Substitutions in a minibinder against actin-related protein 2/3 complex subunit 3

The binder covers a largely aromatic patch on the helices of actin-related protein 2/3 complex subunit 3, together with loops near both ends of the target chain. It is a three-helix minibinder of 66 residues that meets this surface mainly through its first two helices. All structures and effects on binding described here are computed predictions, not measurements.

Target sequence: MPAYHSSLMDPDTKLIGNMALLPIRSQFKGPAPRETKDTDIVDEAIYYFKANVFFKNYEIKNEADRTLIYITLYISECLKKLQKCNSRSQGEKEMYTLGITNFPIPGEPGFPLNAIYAKPASKQEDETMRAYLQQLRQETGLRLCDKVFDPQNDKPSKWWTCFVKRQFMNKSLSGPGQ

Starting binder: SNEVTKALLSYLIKLLDKFLKEAGDDKEERKRLTDEFFEWMKFVFEDNPEVYKIVLEHEEKYKKSQ

Substituted residues always belong to the binder, and their contact partners to the target. Each step modifies the current lead, initially the starting binder, and is compared with it.

Step 1. Tyrosine in place of Glu36, with methionine in place of Trp40, is expected to hurt binding. In helix 2, Glu36 forms a salt bridge with target Lys158, while Trp40 fills a hydrophobic pocket that includes Trp159, Cys162, Phe163 and Phe168. The variant cannot be placed reliably, and neither substitution can be singled out.

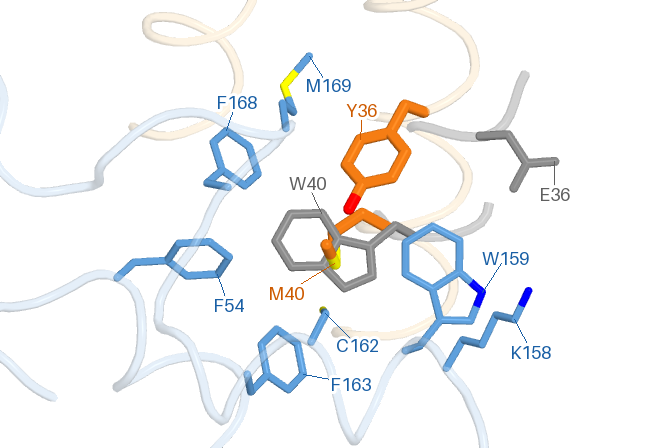
Methionine for Trp40 and tyrosine for Glu36, with old side chains gray, new ones orange and target residues, including Lys158 and Trp159, blue. Throughout, dashed lines are the polar contacts of just the one model drawn; the text follows the consensus of the predictions, so the two can differ.

Step 2. Phenylalanine in place of Trp40 gives a better predicted binder and becomes the current lead. It gives up target Phe54 and a hydrogen bond to the Trp159 backbone but keeps the other pocket contacts. Binder Val44 now reaches Phe163, suggesting that the smaller ring lets the helix settle more snugly.

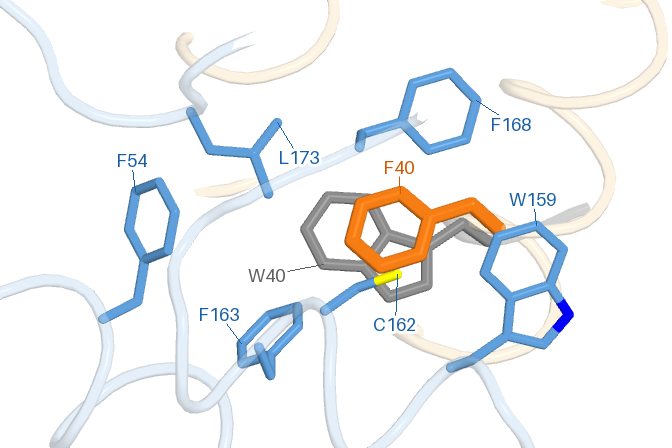
Phenylalanine for Trp40, among target Phe54, Trp159, Phe163 and Phe168.

Step 3. With asparagine in place of Leu15, predicted affinity is lower. This helix 1 position still touches target Leu173 and adds a hydrogen bond to the Ser174 backbone. However, backbone hydrogen bonds linking binder Thr5 to Tyr4 and binder Tyr11 to Gly175 disappear, which together may outweigh the gain.

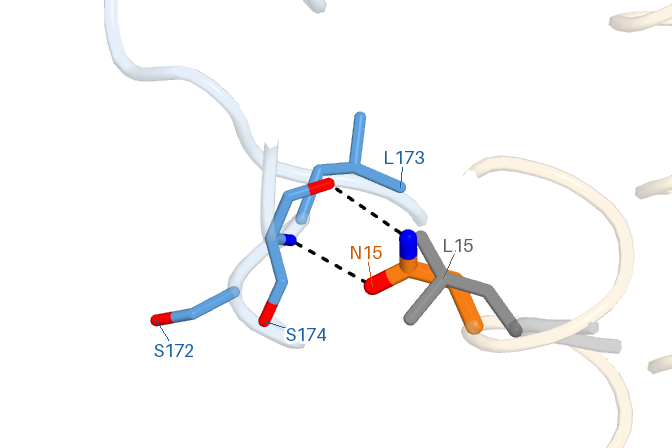
Asparagine for Leu15, beside target Ser172, Leu173 and Ser174.

Step 4. Glutamate in place of Arg32 leaves predicted affinity essentially unchanged, and the current lead stands. Both side chains rest against target Met169 from helix 2, so this contact appears indifferent to the sign of the charge.

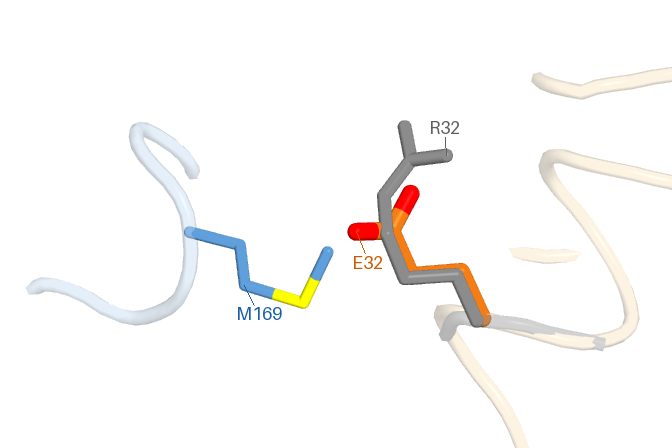
Glutamate for Arg32, beside target Met169.

Step 5. Threonine in place of Asn2, with tyrosine in place of Phe37, is disfavored by the calculation. Position 2 loses a glancing contact with target Tyr4, and position 37, in helix 2, shifts from Phe168 to Met169. Binder Tyr11 and Leu15 lose contacts with Leu173. The added hydroxyl may suit this nonpolar region poorly, although its effect is not isolated.

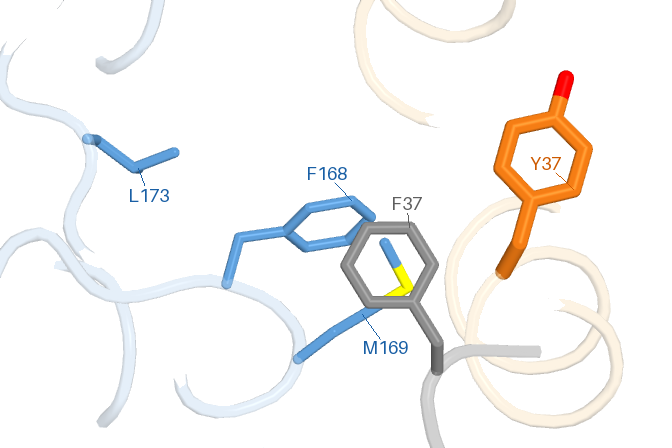
Tyrosine for Phe37, near target Phe168, Met169 and Leu173.

Step 6. Phenylalanine in place of Tyr11 is predicted to be damaging. The helix 1 ring still lies against target Phe54, but hydrogen bonds to the Leu173 and Gly175 backbones are gone. The hydroxyl probably helps secure the target's C-terminal loop in this design.

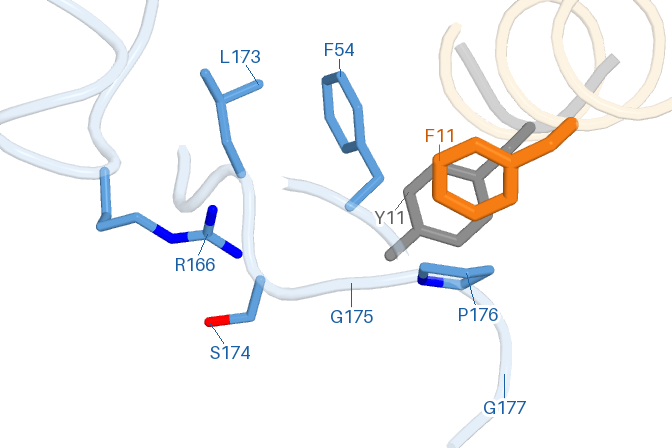
Phenylalanine for Tyr11, near target Phe54, Leu173, Gly175 and Pro176.

Step 7. Tyrosine in place of Phe40 makes a far poorer predicted binder. No dependable bound arrangement emerges. Because Phe40 sits among hydrophobic target side chains, the likely cost is burying a hydroxyl that lacks room or a partner.

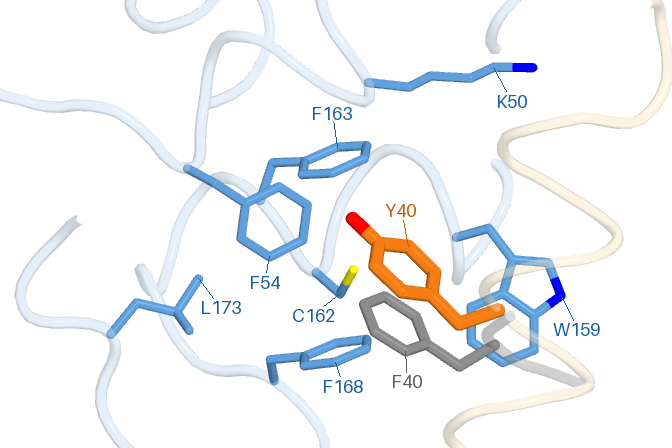
Tyrosine for Phe40, with target Trp159, Cys162, Phe163 and Phe168.

Step 8. Glutamate in place of Arg32, threonine in place of Val44 and valine in place of Phe45 are together predicted to be advantageous, and all are carried forward. In helix 2, position 32 still meets target Met169, position 44 still meets Phe163, and position 45 has no lasting partner before or after. These contacts do not explain the gain, though step 4 suggests that Glu32 alone is not responsible.

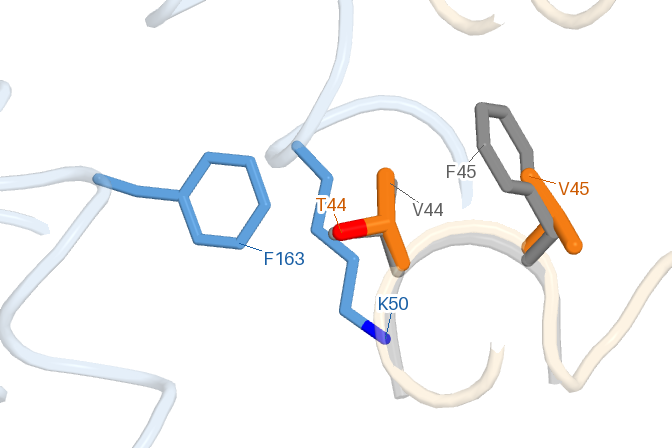
Threonine for Val44 and valine for Phe45, with target Lys50 and Phe163.

Step 9. Phenylalanine in place of Tyr11, with serine in place of Thr44, is expected to hurt binding greatly. Position 11 again loses its hydrogen bonds, and serine, lacking threonine's methyl group, only grazes target Lys50 and Phe163. Binder Val4 and Thr5 also lose contacts with the target's N-terminus, so several losses may accumulate.

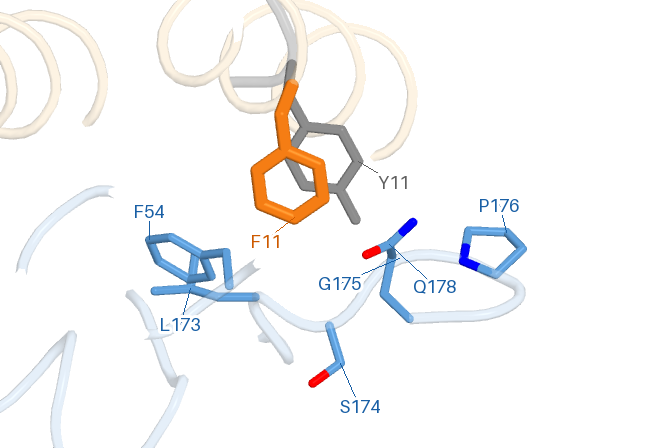
Phenylalanine for Tyr11, beside target Phe54, Leu173 and Gly175.

Step 10. With threonine in place of Val4 and aspartate in place of both Phe43 and Glu46, predicted affinity is much lower. The binder sits differently, and position 4 leaves target Phe55. Asp43 lacks the ring that lay against Lys50, Trp159, Trp160 and Phe163, while the shorter Asp46 forms no salt bridge with Lys50. Any of these changes could contribute.

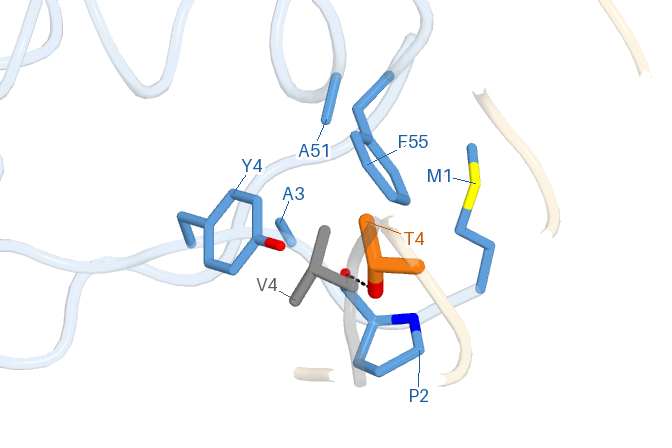
Threonine for Val4, near target Met1, Pro2, Tyr4 and Phe55.

Step 11. Methionine in place of Phe37 is predicted to be tolerated, with no clear gain, and is not retained. It keeps contact with target Phe168 but not Leu173, suggesting that a flexible hydrophobic chain can stand in for the ring.

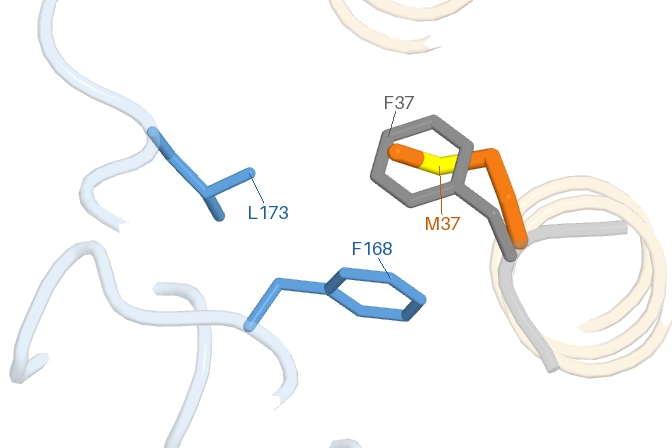
Methionine for Phe37, beside target Phe168 and Leu173.

Step 12. Asparagine in place of Leu15, with alanine in place of Ser65, is favored by the calculation, and both enter the current lead. Asn15 again bonds to the target Ser174 backbone, and this time binder Lys18 also bonds to Ser174. Binder Tyr11 exchanges its Gly175 hydrogen bond for packing against Phe55 and Gly175. Position 65, in helix 3, has no persistent target contact either way. The contrast with step 3 could reflect Ala65, the step 8 substitutions or both.

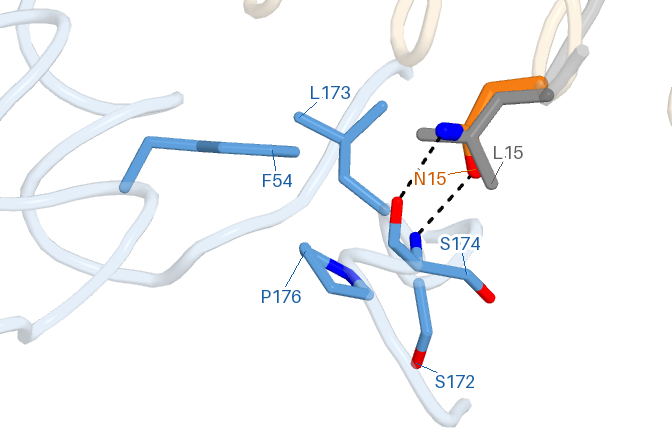
Asparagine for Leu15, near target Phe54, Leu173 and Ser174.

Step 13. Alanine in place of Thr5, with serine in place of Thr44, is predicted to be severely damaging. The variant's placement is uncertain. Alanine removes the helix 1 hydroxyl that bonds to target Tyr4, and serine offers Phe163 less nonpolar surface, so two anchors may weaken at once.

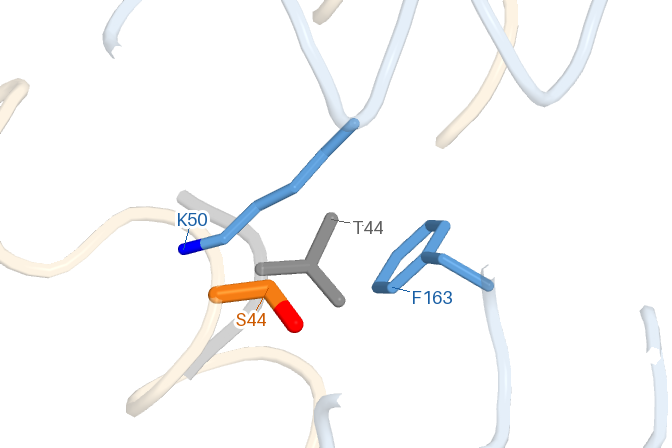
Serine for Thr44, overlaid on the earlier design's pose, with target Lys50 and Phe163.

Step 14. Isoleucine in place of Thr5, with leucine in place of Phe19, is strongly disfavored by the calculation. Ile5 merely brushes target Tyr4, without threonine's hydrogen bonds. Leu19 keeps Lys171 but loses Phe168 and Leu173, and binder Lys18 releases Ser174. Helix 1 thus appears loosened toward both ends.

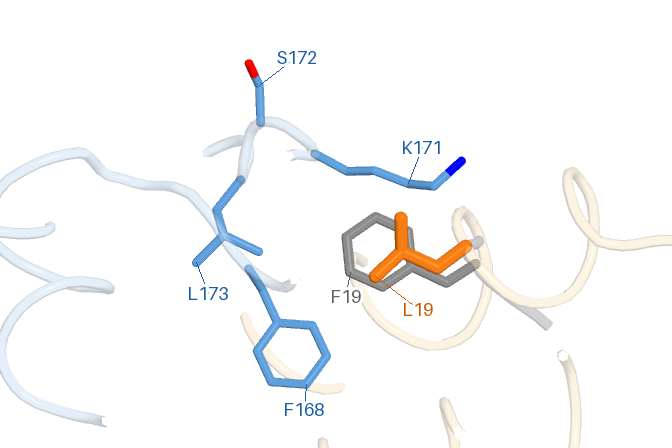
Leucine for Phe19, near target Phe168, Lys171 and Leu173.

Step 15. Methionine in place of Leu33 yields a poorer predicted binder. The longer helix 2 side chain reaches target Phe168 and Met169 as well as Lys171, but binder Thr5 loses its backbone hydrogen bond to Tyr4, and binder Ala7 leaves Pro2 and Phe55. The local gain may come at the expense of helix 1.

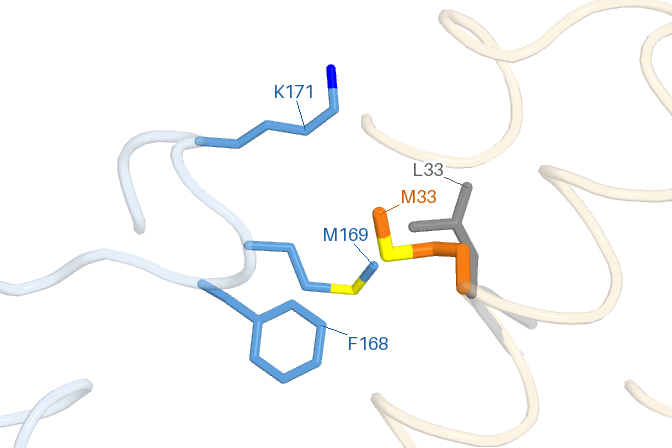
Methionine for Leu33, beside target Phe168, Met169 and Lys171.

Step 16. With isoleucine in place of Val4 and tryptophan in place of Phe40, predicted affinity is far lower. Tryptophan regains target Phe54 and the Trp159 backbone hydrogen bond. However, binder Ile4 and Tyr11 both lose Phe55, and binder Phe37 loses Leu173. Either larger side chain may displace neighboring contacts.

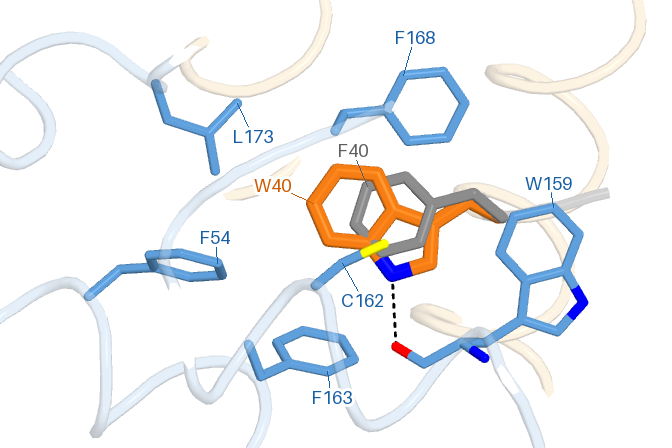
Tryptophan for Phe40, among target Phe54, Trp159, Phe163 and Leu173.

The best design comes from step 12 and is a far better predicted binder than the start, with a confidently modelled interface. It carries Asn15, Glu32, Phe40, Thr44, Val45 and Ala65.

Final binder: SNEVTKALLSYLIKNLDKFLKEAGDDKEERKELTDEFFEFMKFTVEDNPEVYKIVLEHEEKYKKAQ

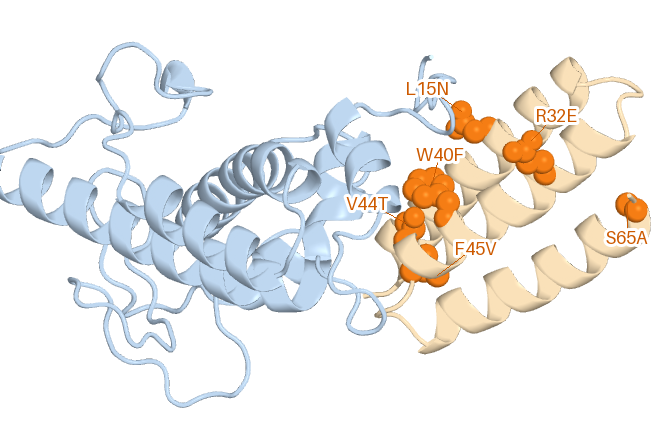
The final complex, with the target pale blue, the binder pale orange and side chains that differ from the start as orange spheres.

The predictions favor a hydrophobic helix 2 face over target Trp159, Phe163 and Phe168. Binder position 40 prefers phenylalanine to tryptophan and especially to tyrosine, while position 37 accepts phenylalanine or methionine. Phe43 and Thr44 extend this face, flanked by salt bridges from Glu36 and Glu46 to target Lys158 and Lys50.

On helix 1, the favored design places compact Val4 and hydrogen-bonding Thr5 against the target's N-terminus. Aromatic Tyr11 and Phe19 meet its C-terminal loop, as do polar Lys18 and Asn15, although asparagine is favored only alongside other substitutions.

The calculation disfavors phenylalanine at binder position 11 and methionine at 33. It also disfavors combinations that replace Val4 or Thr5, put tyrosine at 37 or shrink positions 19, 43 or 44, although their individual effects are unresolved. Extra local contacts do not ensure higher predicted affinity when packing or hydrogen bonds are lost elsewhere.